# Shaping a minibinder for a Rhizobium curlin repeat protein

The target is the curlin associated repeat-containing protein from Rhizobium.

Target sequence: MSTRTLLFSAAFALVSTAAFAGGNVSVTSQSGNGNVSAIGQVGHGNFAGIGQVGKGNYGQSIQTGRDNISATAQFGKNNQSYTTQAGRDNLSATVQFSHGNYSETTQSGKNNTSVTVQH

Starting binder sequence: SDDEEEELRAFILRVIAFILEVMDVVLDEEGWKEVKAEKEPFLRELAKLPDSSEVIRRRKRALHELIEGLIDGADEYLEDLEDDDDDDDD

Predicted complex (target, then binder):
Amino acid sequence: MSTRTLLFSAAFALVSTAAFAGGNVSVTSQSGNGNVSAIGQVGHGNFAGIGQVGKGNYGQSIQTGRDNISATAQFGKNNQSYTTQAGRDNLSATVQFSHGNYSETTQSGKNNTSVTVQH
Amino acid sequence: SDDEEEELRAFILRVIAFILEVMDVVLDEEGWKEVKAEKEPFLRELAKLPDSSEVIRRRKRALHELIEGLIDGADEYLEDLEDDDDDDDD
Repeated sequence: MSTRTLLFSAAFALVSTAAFAGGNVSVTSQSGNGNVSAIGQVGHGNFAGIGQVGKGNYGQSIQTGRDNISATAQFGKNNQSYTTQAGRDNLSATVQFSHGNYSETTQSGKNNTSVTVQH
Repeated sequence: SDDEEEELRAFILRVIAFILEVMDVVLDEEGWKEVKAEKEPFLRELAKLPDSSEVIRRRKRALHELIEGLIDGADEYLEDLEDDDDDDDD
């Protein structure tokens, strides 16, 4: 078992602990220039992560409800992502590469799953 | 079942942590090499998750596509960065 696998498991445990306590969790990571991220969370147990590597990427996640999970990863230049979740137990994961990609995900209800990968 | 759905939800959170780890190390060749090697074990764990319902099977297929797309795209992105850096242009 690699050292990174152990760290990976520890990070997961910390995120799960915060969600169990009834709070919302947001994680943002930006590397490069001019990247912008925005997260809005209303409710309990929601998780939103936005990671950006490159230049001029814009990512937005808005969650209303309970136990919604949103993850956005942008690699490259001028990629745009908008995620809106309203309800419970919805999952959205968006990964964008290269440049100039646009993604908009809207989920309403329960147990909806969206996965978007743009090259 | 509720047990199957709970197991899948726990795995989904692990996939998200994996995405964040990729974002942390994609610019570090040694770290990227280690994270990239985790793809196949991840996919094997995903394949083993119980999936008695079509909803769970659809989510597993989506997660498989996400993991594959993440790694392939990050490799391409890293190659593109090397070309940009060779130009040495600000």

All structures and binding outcomes here are computer predictions, not measurements.

## Where helices 1 and 3 meet the target

What happens when the binder's helix 3 receives Arg59→Asn and Ala74→Met?

Result: The design scores below the start, which remains the running best. Arg59 lies against target Asn111 and hydrogen-bonds to target Thr113, whereas the shorter Asn59 finds no lasting partner. Met74 reaches target Phe75 and Phe97, and the binder shifts position. This pairing cannot tell us which mutation is responsible.

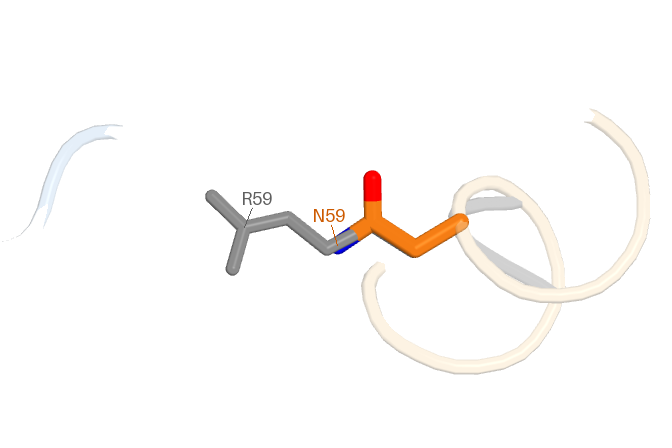
Arg59→Asn, with the old binder overlaid on the new pose, the old side chain gray and the new orange; target residues, blue elsewhere, are too distant to appear. Throughout, dashed lines are the polar contacts of just the one model drawn; some don't hold up in repeat predictions, and the text doesn't count them.

What does Val26→Met do in binder helix 1?

Result: It is predicted to be neutral and is not kept. Both side chains rest against target Phe75, and methionine's extra length finds no additional partner.

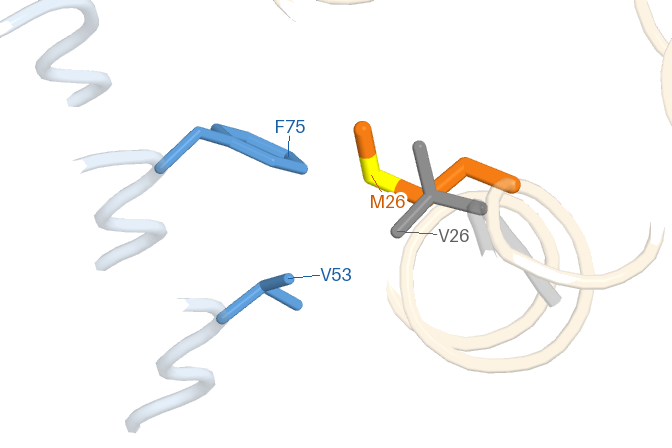
Val26→Met beside target Val53 and Phe75.

Can lysine stand in for arginine, as in the binder mutation Arg59→Lys?

Result: This design is a poorer predicted binder than the running best. Lysine keeps the positive charge but loses the contacts with target Asn111 and Thr113. Charge alone therefore seems insufficient, and arginine's broad, hydrogen-bonding guanidinium group probably matters.

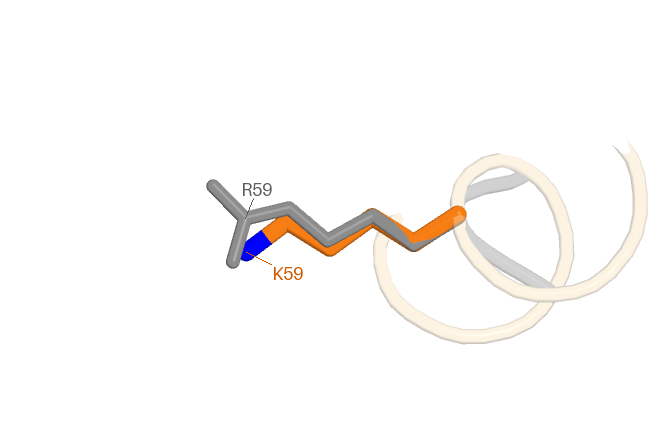
Arg59→Lys, with the old binder overlaid on the new pose and no target residue near enough to draw.

How does binder helix 1 respond to Glu21→Pro?

Result: The mutation is predicted to be deleterious. Pro21 still touches target Phe8, but the salt bridge to target Arg4 is gone. Proline also lacks the backbone NH that a helix uses for hydrogen bonding, so the cost may lie in a disturbed helix.

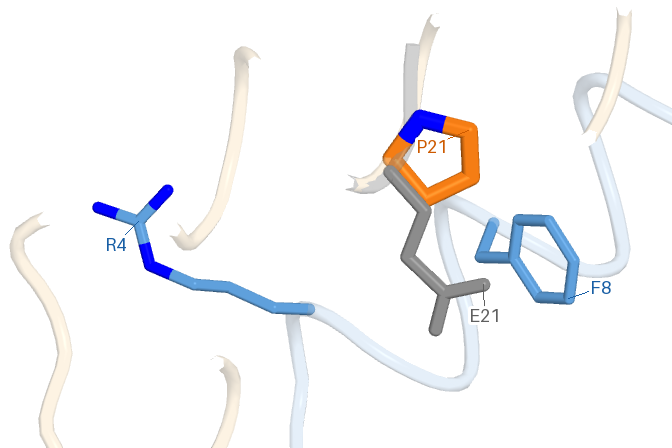
Glu21→Pro with target Arg4 and Phe8.

Suppose each of these binder helices takes a threonine, through Ile19→Thr and Arg59→Thr. What follows?

Result: The design scores far below the running best. No reliable placement on the target emerges, so there are no new contacts to read. Ile19 only grazes target Ala73 beforehand, and the earlier designs make the loss of Arg59 a likely contributor, although Thr19 may add to the damage.

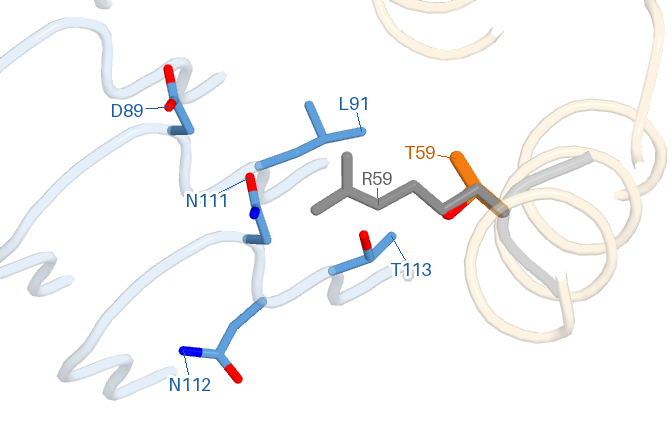
Arg59→Thr, overlaid on the earlier design's pose, near target Asp89, Leu91, Asn111, Asn112 and Thr113.

## The nonpolar face of the target's strands

What comes of an aromatic ring in binder helix 3, with Leu70→Phe?

Result: The mutation is predicted to be beneficial, and this design becomes the running best. Like leucine, Phe70 lies against target Phe75, where one ring plausibly fits well against another. Contacts also change elsewhere: binder Leu13 gains target Phe47 and binder Met23 gains target Gln74, while binder Val26 leaves target Phe75.

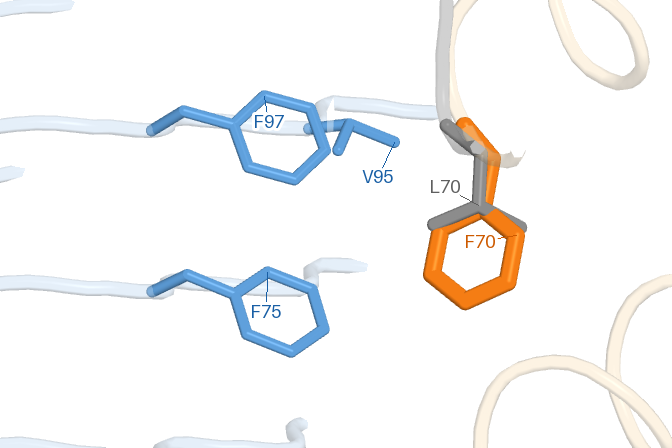
Leu70→Phe among target Phe75, Val95 and Phe97.

Does moving a side-chain branch matter, as with Ile16→Leu in binder helix 1?

Result: The design scores below the running best. Ile16 sits against target Phe47 and Ala71. Leu16 keeps the alanine contact but trades target Phe47 for Phe12, and the binder moves. Since the two side chains are similarly hydrophobic, shape is the likely explanation.

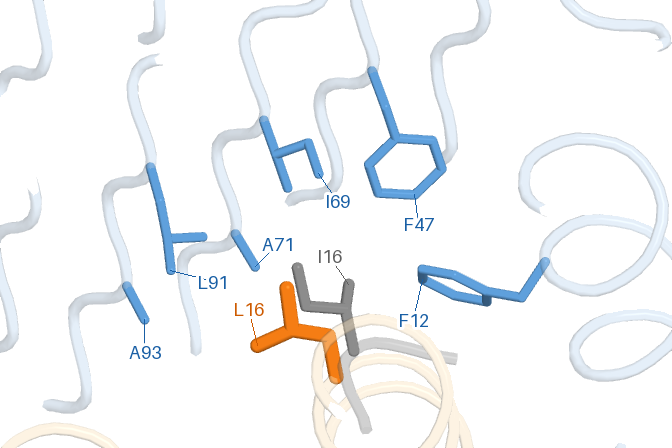
Ile16→Leu with target Phe12, Phe47, Ile69 and Ala71 among its neighbours.

What about Ala62→Asn in binder helix 3?

Result: This is a far poorer predicted binder than the running best. Both residues touch target Val115, but the binder settles differently, and its Arg9, Ile12 and Leu13 each lose a contact. A polar amide is probably a poor match for the valine's nonpolar surface.

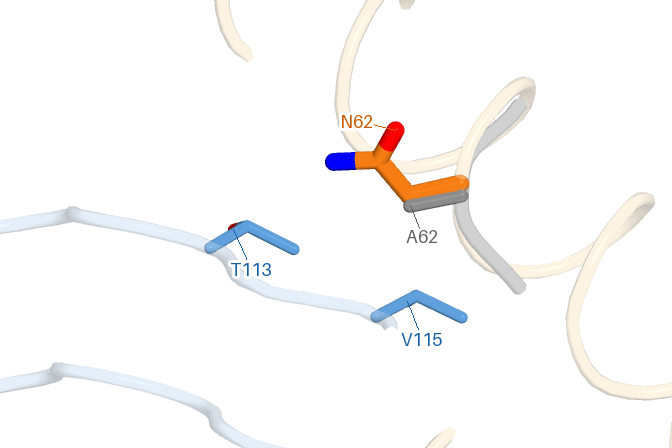
Ala62→Asn facing target Thr113 and Val115.

How does the binder fare with two smaller side chains on helix 1, Ile16→Ser and Asp24→Ala?

Result: The pair is predicted to be strongly deleterious. Ser16 keeps target Phe47 but loses target Ala71, while Ala24 cannot make aspartate's hydrogen bond to target Ser29. Reduced nonpolar packing and the missing bond could each contribute, and this design does not separate them.

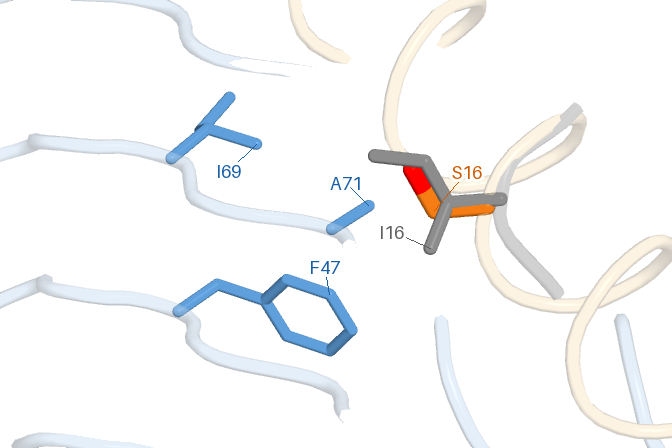
Ile16→Ser near target Phe47, Ile69 and Ala71.

What if Glu21→Gln in binder helix 1 accompanies Leu66→Trp in helix 3?

Result: The design scores far below the running best. Trp66 retains leucine's contacts with target Ala93 and Val115, adds target Thr94, and hydrogen-bonds to the backbone of that alanine. Binder residue 21 moves from target Leu6 to Phe8. The binder also shifts, perhaps to accommodate the bulky indole, though neither mutation is tested alone. Added contacts do not guarantee a better prediction.

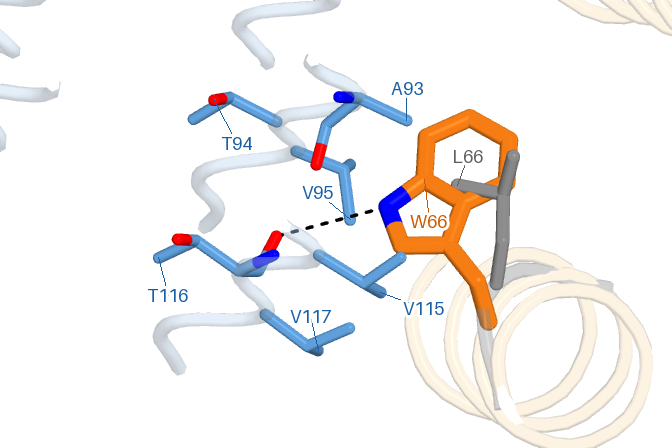
Leu66→Trp beside target Ala93, Thr94, Val95 and Val115.

## Around target Phe75 and across to Val115

What is the effect of Glu21→Gly with Met23→Val in binder helix 1?

Result: Together they are predicted to be neutral, and neither is kept. Gly21 gives up target Leu6 and only brushes target Phe8. Val23 loses target Ala73 and Gln74 but gains Ser29, while still covering target Gly51, Gln52, Val53 and Phe75. The glutamate appears dispensable here, which fits the idea that proline's earlier cost involves the backbone.

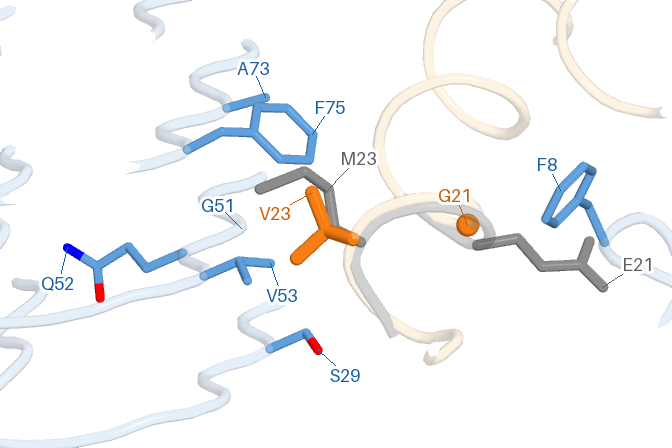
Met23→Val and Glu21→Gly, with target residues including Phe8, Ser29, Val53 and Phe75.

How does binder helix 3 respond to Ala62→Pro and Ala74→Val?

Result: The design is a better predicted binder and becomes the running best, carrying both mutations forward. Pro62 adds target Thr113 to alanine's contact with target Val115. Val74 touches target Phe75 as well as Phe97, the alanine's partner. Modest nonpolar enlargement may fill both sites more snugly, but neither mutation can claim the gain alone.

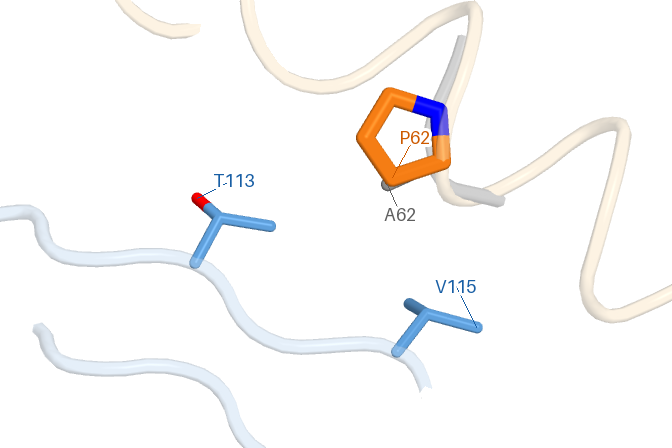
Ala62→Pro facing target Thr113 and Val115.

On this updated binder, what does Met23→Val do by itself?

Result: It scores about level with the running best, so Met23 stays. Valine again loses target Ala73 and Gln74 while holding the rest of the patch, suggesting that a compact hydrophobic residue covers what matters.

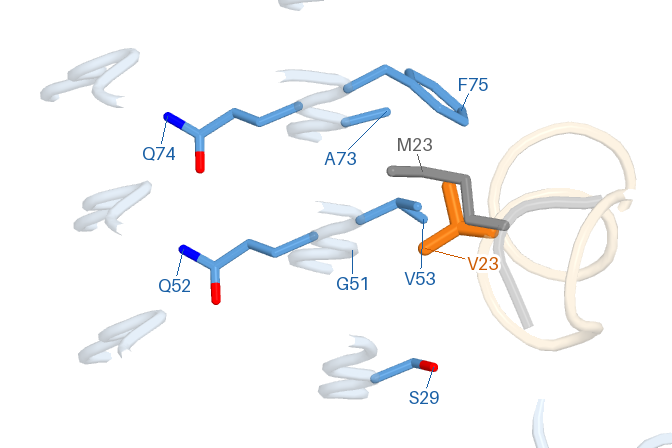
Met23→Val near target Gly51, Gln52, Val53, Ala73, Gln74 and Phe75.

## Along helix 1 and the margins of the interface

What happens with Ile12→Thr in binder helix 1 and Glu65→Gln in helix 3?

Result: The pair is predicted to be neutral and is left behind. Thr12 loses target Ile69 but keeps target Leu91, perhaps because it shares isoleucine's branching. Binder residue 65 hardly reaches target Val117, with or without its charge.

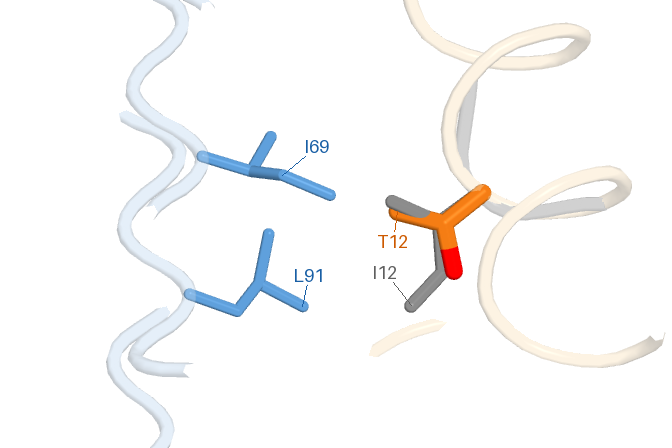
Ile12→Thr beside target Ile69 and Leu91.

And what of Val22→Ser in binder helix 1?

Result: The design scores above the running best and replaces it. Neither side chain makes a lasting target contact, so direct contacts do not explain the gain. Nearby, binder Val26 regains target Phe75, while binder Leu20 loses target Val27 and binder Asp24 loses its hydrogen bond to target Ser29.

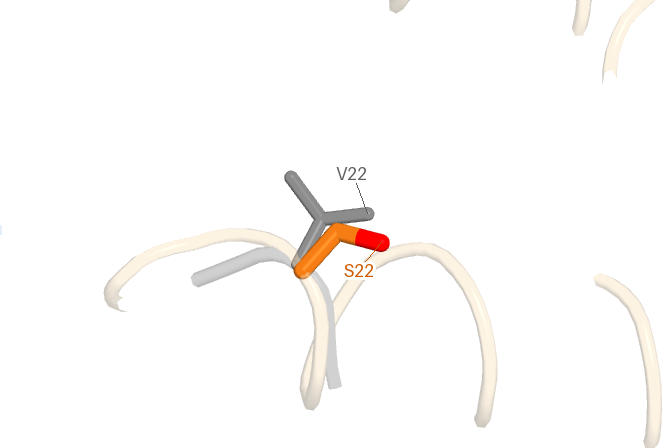
Val22→Ser, with no target residue near enough to draw.

How does an aromatic side chain fare in the same binder helix, with Met23→Trp?

Result: The mutation is predicted to be deleterious and is not kept. Trp23 holds target Val53 and Phe75 but exchanges target Gly51, Gln52, Ala73 and Gln74 for Ser29 and Ser31. Binder Val26 and Val74 both lose target Phe75. The indole may be too bulky for a patch that accepts methionine or valine.

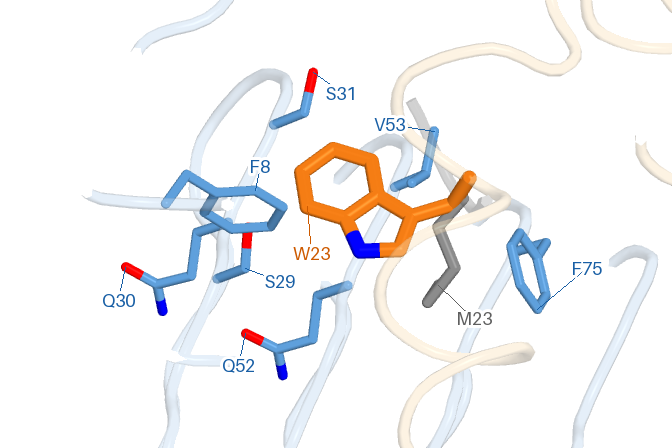
Met23→Trp with target Ser29, Ser31, Val53 and Phe75 among its neighbours.

## The whole interface

The best design overall combines Val22→Ser, Ala62→Pro, Leu70→Phe and Ala74→Val. It is a far better predicted binder than the start, with a confidently modelled interface.

Final binder sequence: SDDEEEELRAFILRVIAFILESMDVVLDEEGWKEVKAEKEPFLRELAKLPDSSEVIRRRKRPLHELIEGFIDGVDEYLEDLEDDDDDDDD

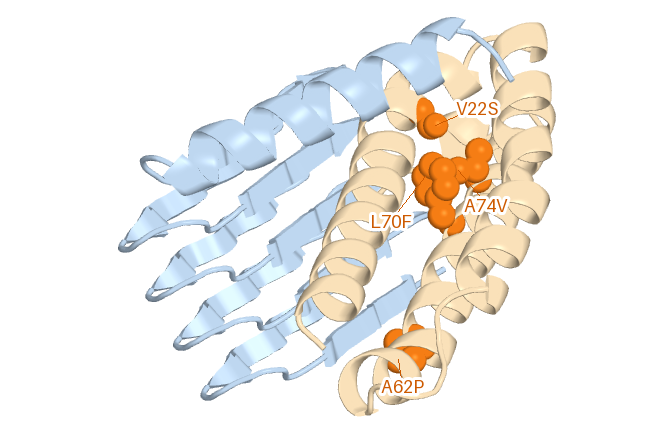
The final complex, with the target pale blue, the binder pale orange and side chains that differ from the start as orange spheres.

What does this target want from a binder? The predictions favor two helices that lay nonpolar side chains across its strands, with arginines hydrogen-bonding to its loops. Binder Arg9 reaches the backbone of target Gly45 and Asp67. Binder Arg59 bonds to target Thr113 and the backbone of target Asp89 and Asn112, and even lysine scores lower in its place.

On binder helix 1, the predictions favor isoleucine at 16, against target Phe47 and Ala71, and methionine or valine at 23, against target Val53 and Phe75. Binder Ile12, Leu13 and Leu20 extend this face, and serine is preferred to valine at 22 for reasons the contacts leave open. On helix 3, they favor Leu66 against target Ala93 and Val115, an aromatic Phe70 against target Phe75, and the compact nonpolar pair of binder Pro62 and Val74.

The predictions argue against replacing binder Arg59 or Ile16, and against proline at 21, tryptophan at 23 or asparagine at 62. Tryptophan at 66 is also suspect, though it appears only alongside another mutation.